Redesigning an antibody Fv against an Fe/B12 periplasmic-binding domain-containing protein

The starting design is an antibody Fv whose loops sit against the strands of its target, a sequence from an Fe/B12 periplasmic-binding domain-containing protein of Alphaproteobacteria. All structures and outcomes here are computed predictions, not measurements.

Target: MPDATYVAFVPNGMSAKLRNVLQQEDTGAITWRERKVMFGSEFYFSGPPKLARATHAYVSQWVVGH

Starting design: VH: QVQLVESGPGRVKPSQTLSLTCTVSGDSISSGRHTWNWIRQPAGKELEWIGRIYANGNTLYNPSLKSRVTISVDRSKNEFSLTLNSVTAADTAVYFCGRALGSKGLDYWGQGTLVTVSS VL: AIQMTQSPSTLSASVGDRVTITCRASQDVNDYVAWYQQKPGKAPKLLIYDATSLESGVPTRFSGSGSGTEFTLTISSLQPDDFASYYCQQDYDVPTFGRGTKVEIK

Numbering runs sequentially along each chain and follows no antibody scheme. Heavy-chain G32 pairs backbone to backbone with target V7, heavy-chain Y54, N56, N58 and L60 gather around target F9, and heavy-chain R52 and Y54 engage target E42. Light-chain Y32 and D91 hold target R35, while light-chain V94 rests on target M38. Each round alters the parent sequence, meaning the best design so far.

Round 1 swaps heavy-chain R to F at position 33 and G to D at 102, and light-chain Y to D at 32. For this binder, the set is predicted to hinder binding. The variant has no reliable pose, but phenylalanine lacks the polar groups arginine offered target Y6, and the heavy-chain aspartate may be repelled by target E42.

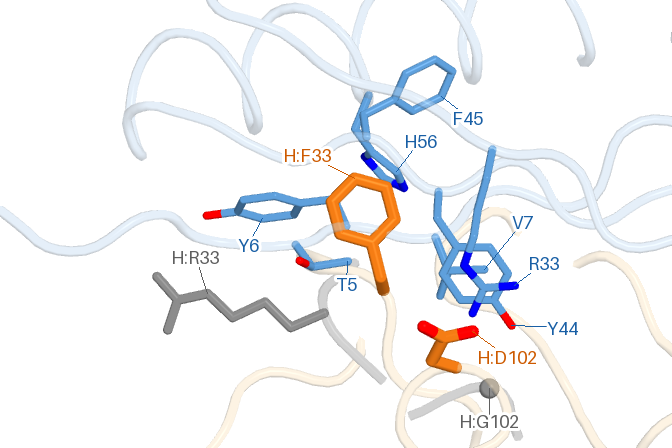
Heavy-chain R to F at 33 and G to D at 102, overlaid on the parent pose, with old side chains gray, new ones orange and target residues, including Y6 and Y44, blue. These views use one predicted model apiece and draw its polar contacts as dashes; the description keeps to bonds found in a majority of the models.

Round 2 swaps heavy-chain G to R at position 32 and N to D at 56, and light-chain Y to K at 32. Together they seem to diminish predicted affinity. Both heavy-chain residues had hydrogen-bonded to target backbone, at V7 and F9 respectively, and lysine brings like charge toward target R35. Any of these could matter, as the new pose is uncertain.

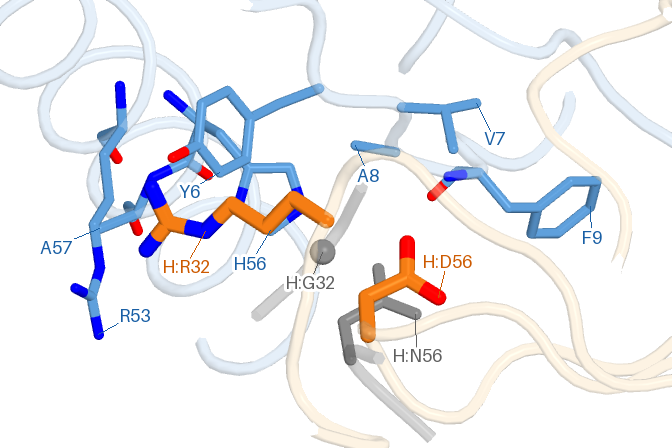
Heavy-chain G to R at 32 and N to D at 56, overlaid on the parent pose near target V7 and F9.

Round 3 swaps heavy-chain R to G at position 33 and L to V at 60. Against the target, this variant shows essentially no change in predicted affinity, and the parent sequence stays. Glycine gives up the hydrogen bond and packing with target Y6, and valine falls short of target F9 and V37. Either these contacts are dispensable or a new hydrogen bond from heavy-chain S103 to target R35 compensates.

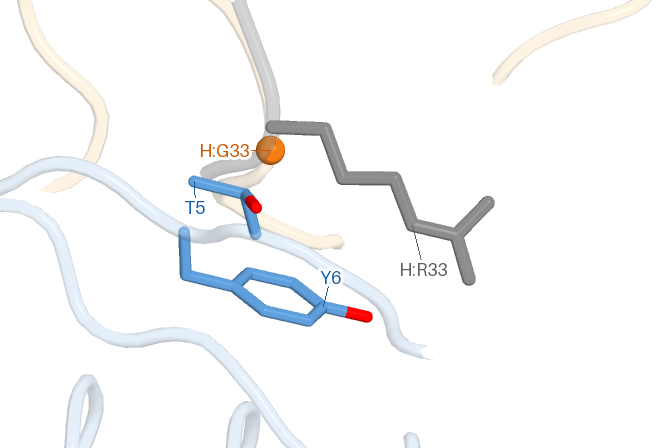
Heavy-chain R to G at 33, beside target T5 and Y6.

Round 4 swaps heavy-chain S to L at position 31 and Y to G at 61. The pair is predicted to be roughly binding-neutral and is not kept. The old residues only graze target Y6 and M38 respectively, so there may be little to lose, though an unreliable pose leaves this in doubt.

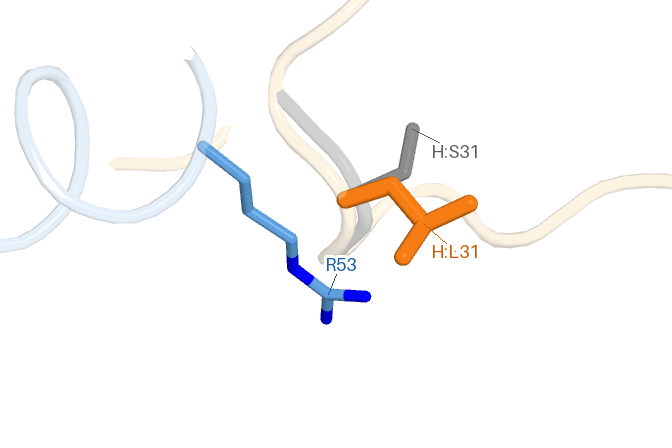
Heavy-chain S to L at 31, with target R53.

Round 5 swaps heavy-chain S to W at position 31, G to W at 32 and N to Y at 56. These seem to diminish modelled affinity. No dependable pose emerges, but the large rings plausibly crowd the hydrogen bonds to the backbone of target V7 and F9.

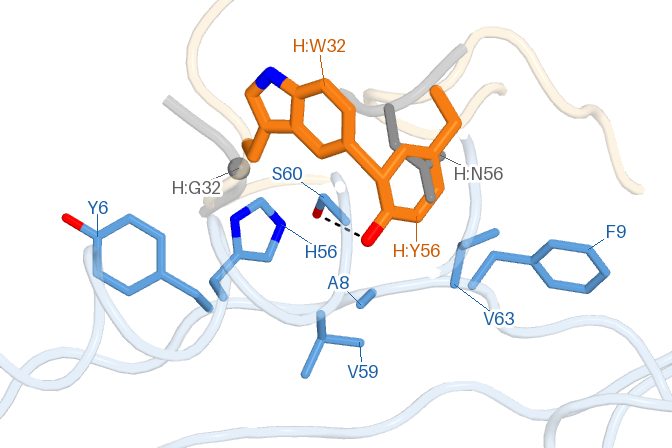
Heavy-chain G to W at 32 and N to Y at 56, near target Y6, F9 and H56.

Round 6 swaps heavy-chain R to E at position 33 and N to F at 58, and light-chain D to T at 91. The computed result is a gain in affinity, and this becomes the parent sequence. Where asparagine met only target F9, phenylalanine also covers P11 and V63, a hydrophobic patch well suited to a ring. Heavy-chain E33 still lies against target Y6 without the hydrogen bond, and light-chain T91 keeps the backbone hydrogen bond to target R35 but loses the salt bridge. The added packing may outweigh these losses, though no swap is tested alone.

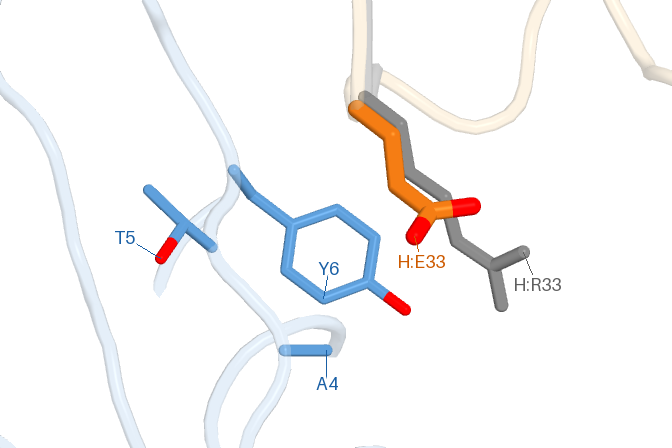
Heavy-chain R to E at 33, beside target A4, T5 and Y6.

Round 7 swaps heavy-chain G to K at position 32, N to D at 56 and S to R at 103. The combination is predicted to hinder binding severely. With no trustworthy pose, the cause is conjecture: lysine may disturb the pairing with target V7, and arginine puts positive charge where serine brushed target R35.

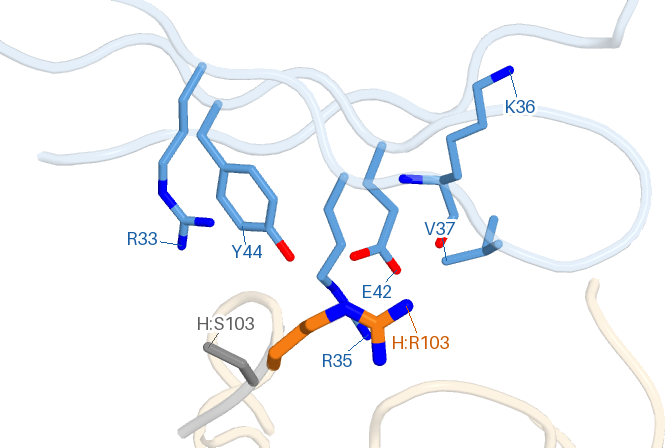
Heavy-chain S to R at 103, overlaid on the parent pose near target R33, R35 and Y44.

Round 8 swaps heavy-chain S to E at position 103 and light-chain Y to E at 32. The pair seems to diminish predicted affinity greatly. Acids might look like natural partners for target R35, yet the variant cannot be placed reliably. Perhaps charge cannot replace the tyrosine ring lying against that arginine, or glutamate is too large for the serine's place.

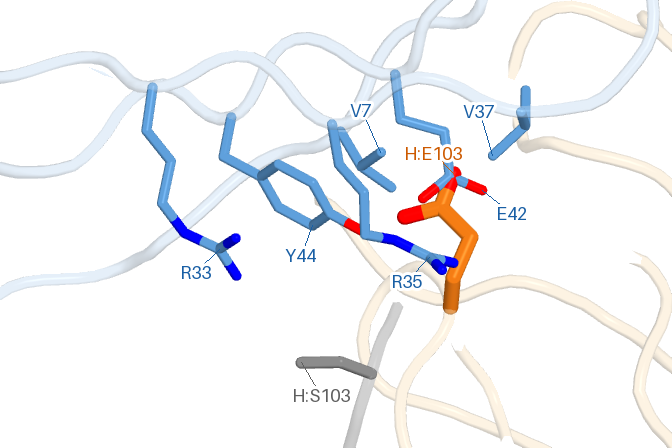
Heavy-chain S to E at 103, overlaid on the parent pose near target R35, E42 and Y44.

Round 9 swaps heavy-chain G to L at position 32, R to Y at 52 and L to K at 101. The variant shows a large loss in computed affinity. Its pose is unresolved, but tyrosine cannot keep arginine's salt bridge to target E42, and leucine adds bulk where the backbone meets target V7.

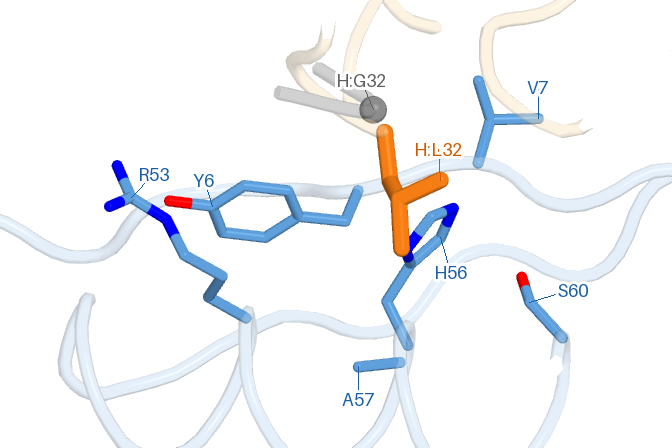
Heavy-chain G to L at 32, overlaid on the parent pose near target Y6, V7 and H56.

Round 10 swaps heavy-chain G to A at position 102 and S to R at 103. For this binder, the pair is expected to hinder binding. Both old residues only skim target R35 and Y44. Alanine now settles against Y44, but arginine lands near target R33, and that repulsion may cancel any benefit.

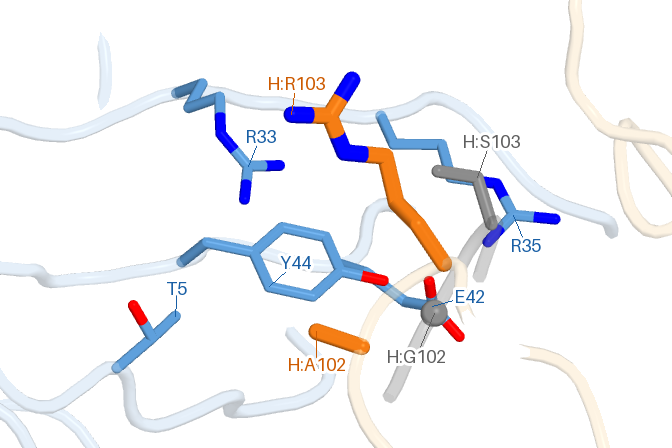
Heavy-chain G to A at 102 and S to R at 103, with target R33, R35 and Y44.

Round 11 swaps heavy-chain K to R at position 104 and light-chain D to R at 93. They seem to enhance predicted affinity greatly, and both enter the parent sequence. Their own contacts do not explain this. Heavy-chain R104 approaches the like charges of target R33 and R35, where lysine had no lasting contact, and light-chain 93 merely shifts from grazing target M38 to grazing K36 and V37.

The benefit may be indirect. Heavy-chain N56 gains packing on target A8, heavy-chain L101 on target V7, and heavy-chain S103 forms a backbone hydrogen bond with target E42, although light-chain T91 loses its backbone bond to target R35.

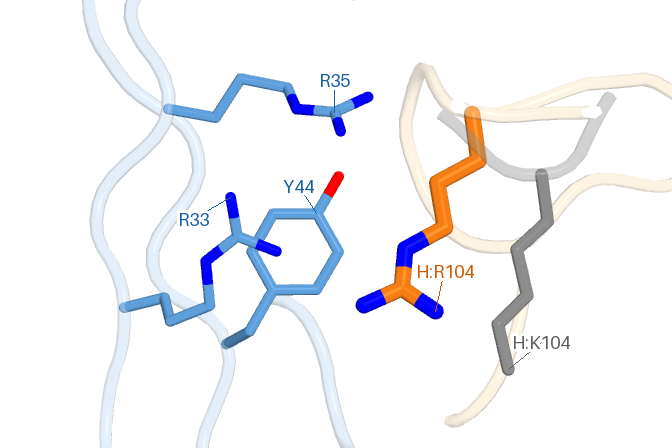
Heavy-chain K to R at 104, with target R33, R35 and Y44.

Round 12 swaps heavy-chain S to G at position 31 and light-chain Y to F at 32. The prediction is a loss in affinity. The contacts offer no explanation, since glycine still brushes target Y6 and phenylalanine still lies against target R35. The missing hydroxyls or a looser loop might be responsible.

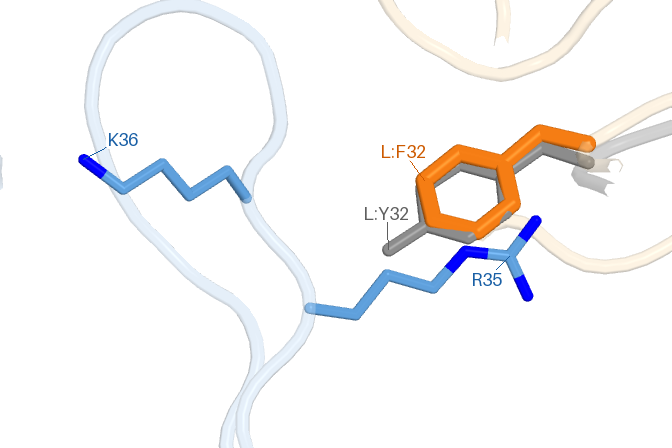
Light-chain Y to F at 32, beside target R35 and K36.

Round 13 swaps heavy-chain Y to L at position 54 and G to D at 102, and light-chain D to Y at 50. These are predicted to hinder binding badly. In the parent sequence, heavy-chain Y54 presses on target F9 and hydrogen-bonds to target E42, while light-chain D50 forms a salt bridge with target R35. The new pose is uncertain, but neither replacement can reproduce those polar interactions.

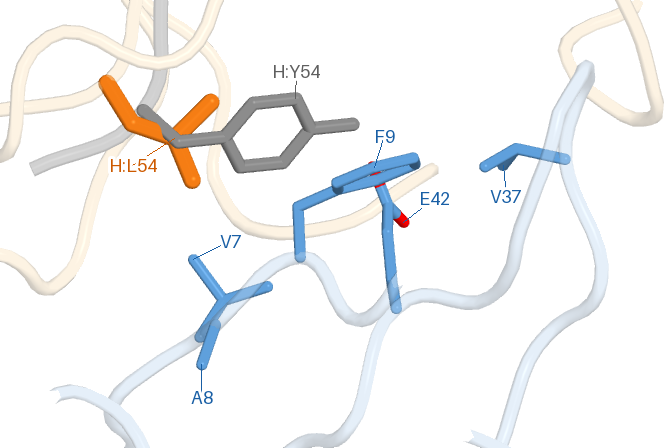
Heavy-chain Y to L at 54, overlaid on the parent pose near target F9 and E42.

Round 14 swaps heavy-chain L to N at position 101 and light-chain R to E at 93. The pair seems to enhance modelled affinity and is carried forward. Leucine's packing on target T5, V7 and Y44 gives way to a backbone hydrogen bond with Y44, and heavy-chain R104 now leans on that ring too. Light-chain E93 makes no lasting contact. Heavy-chain R52 loses its salt bridge to target E42, and heavy-chain S103 its backbone bond to target Y44, so the gain may reflect a better overall seating of the loop.

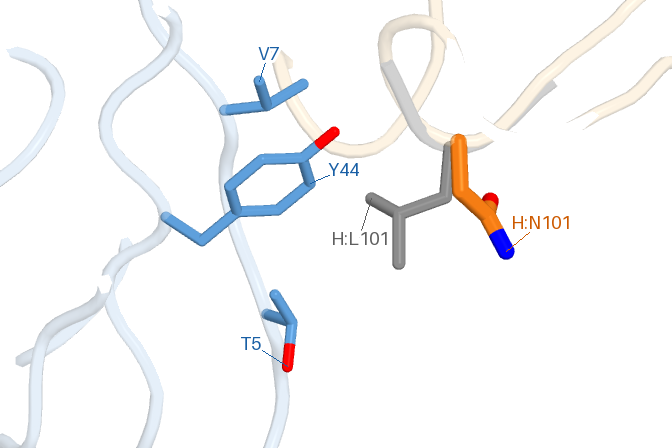
Heavy-chain L to N at 101, with target T5, V7 and Y44.

Round 15 swaps heavy-chain Y to V at position 54 and F to M at 58. Against the target, the variant shows a large loss in predicted affinity. It has no convincing pose. Two rings that met target F9 are gone, along with the hydroxyl serving target E42, which suggests that hydrophobicity alone is not enough here.

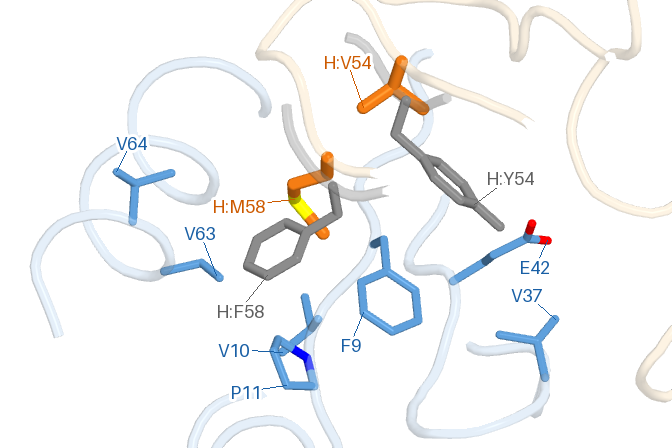
Heavy-chain Y to V at 54 and F to M at 58, overlaid on the parent pose near target F9, P11, E42 and V63.

Round 16 swaps light-chain E to D at position 93 and V to P at 94. The pair is computed to be about binding-neutral and is not adopted. Aspartate gains packing on target V37 and M38, and proline takes over valine's contact with M38. Heavy-chain L60 shifts from target M38 to V37, heavy-chain P63 meets M38, and light-chain T91 regains its backbone bond to target R35. Extra contacts need not improve a prediction.

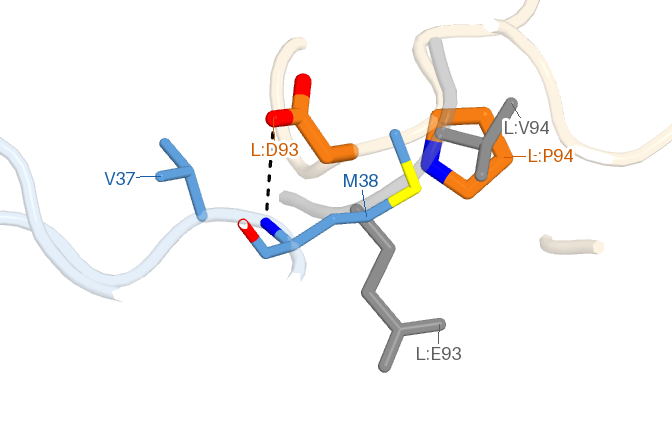
Light-chain E to D at 93 and V to P at 94, beside target V37 and M38.

Round 17 swaps heavy-chain G to D at position 32 and A to Q at 55. They seem to diminish predicted affinity sharply. Aspartate loses glycine's backbone pairing with target V7, while glutamine only skims target Y6 and H56. Heavy-chain E33 now pairs with the backbone of target T5, and heavy-chain N101 and R104 lose their hold on target Y44. The binder appears to slip along the strand, disturbing a second loop.

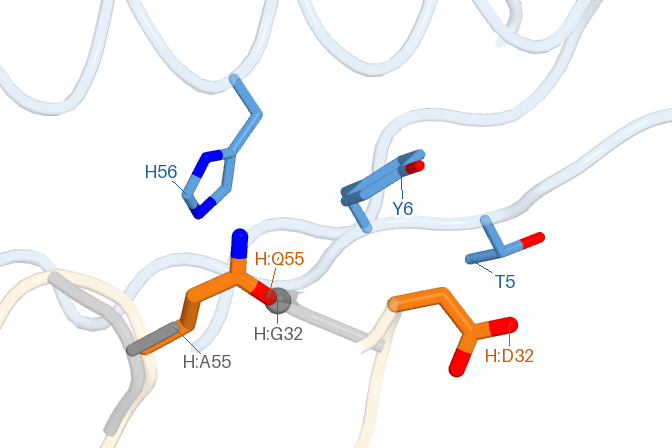
Heavy-chain G to D at 32 and A to Q at 55, near target T5, Y6 and H56, with the parent overlaid on the new pose.

Round 18 swaps light-chain N to D at position 30, E to D at 93 and V to P at 94. The variant shows no real change in computed affinity, so the parent sequence stands. Position 30 stays off the target, while the other two again rest on target M38, with aspartate also reaching V37. This edge of the interface appears tolerant.

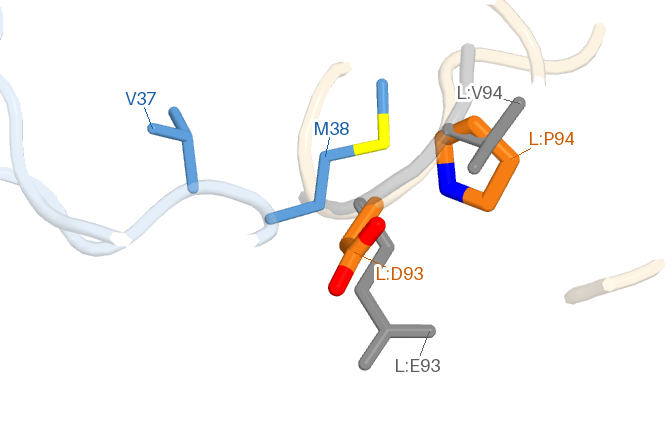
Light-chain E to D at 93 and V to P at 94, with target V37 and M38.

The best design overall comes from round 14, with a confidently modelled interface and far better predicted binding than the start. It carries heavy-chain E33, F58, N101 and R104, and light-chain T91 and E93.

Final design: VH: QVQLVESGPGRVKPSQTLSLTCTVSGDSISSGEHTWNWIRQPAGKELEWIGRIYANGFTLYNPSLKSRVTISVDRSKNEFSLTLNSVTAADTAVYFCGRANGSRGLDYWGQGTLVTVSS VL: AIQMTQSPSTLSASVGDRVTITCRASQDVNDYVAWYQQKPGKAPKLLIYDATSLESGVPTRFSGSGSGTEFTLTISSLQPDDFASYYCQQTYEVPTFGRGTKVEIK

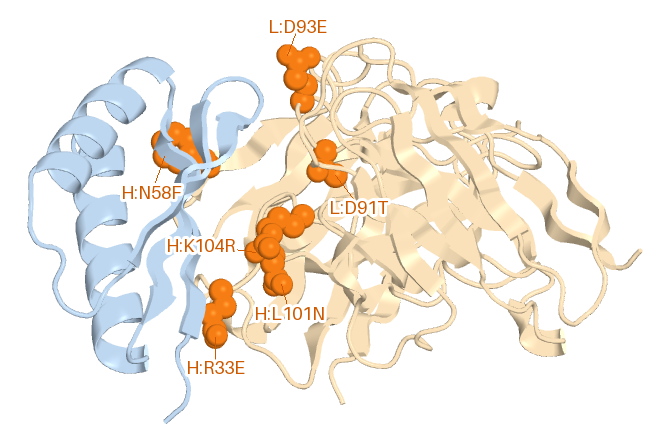
The final complex, with the target pale blue, the binder pale orange and side chains that differ from the start as orange spheres.

Against this target, the predictions favor glycine at heavy-chain 32, paired with the backbone of target V7, and aromatic rings around target F9: heavy-chain Y54, which also bonds to target E42, and heavy-chain F58, which reaches target P11 and V63. Beside them, heavy-chain N56 supplies a hydrogen bond to the target backbone. Around target R35, E42 and Y44, they favor compact polar residues at heavy-chain 101 and 103 and arginine at 104, with light-chain Y32, D50 and T91 offering R35 a ring, a salt bridge and a hydrogen bond. Target M38 accepts valine or proline at light-chain 94.

The predictions disfavor side chains at heavy-chain 32, non-aromatic replacements at 54 and 58, aspartate at 56 or 102, long charged residues at 103, and replacing light-chain Y32. Because the swaps came in groups, these preferences are inferences, but together they suggest that backbone pairing and ring packing are better guides here than simple charge matching.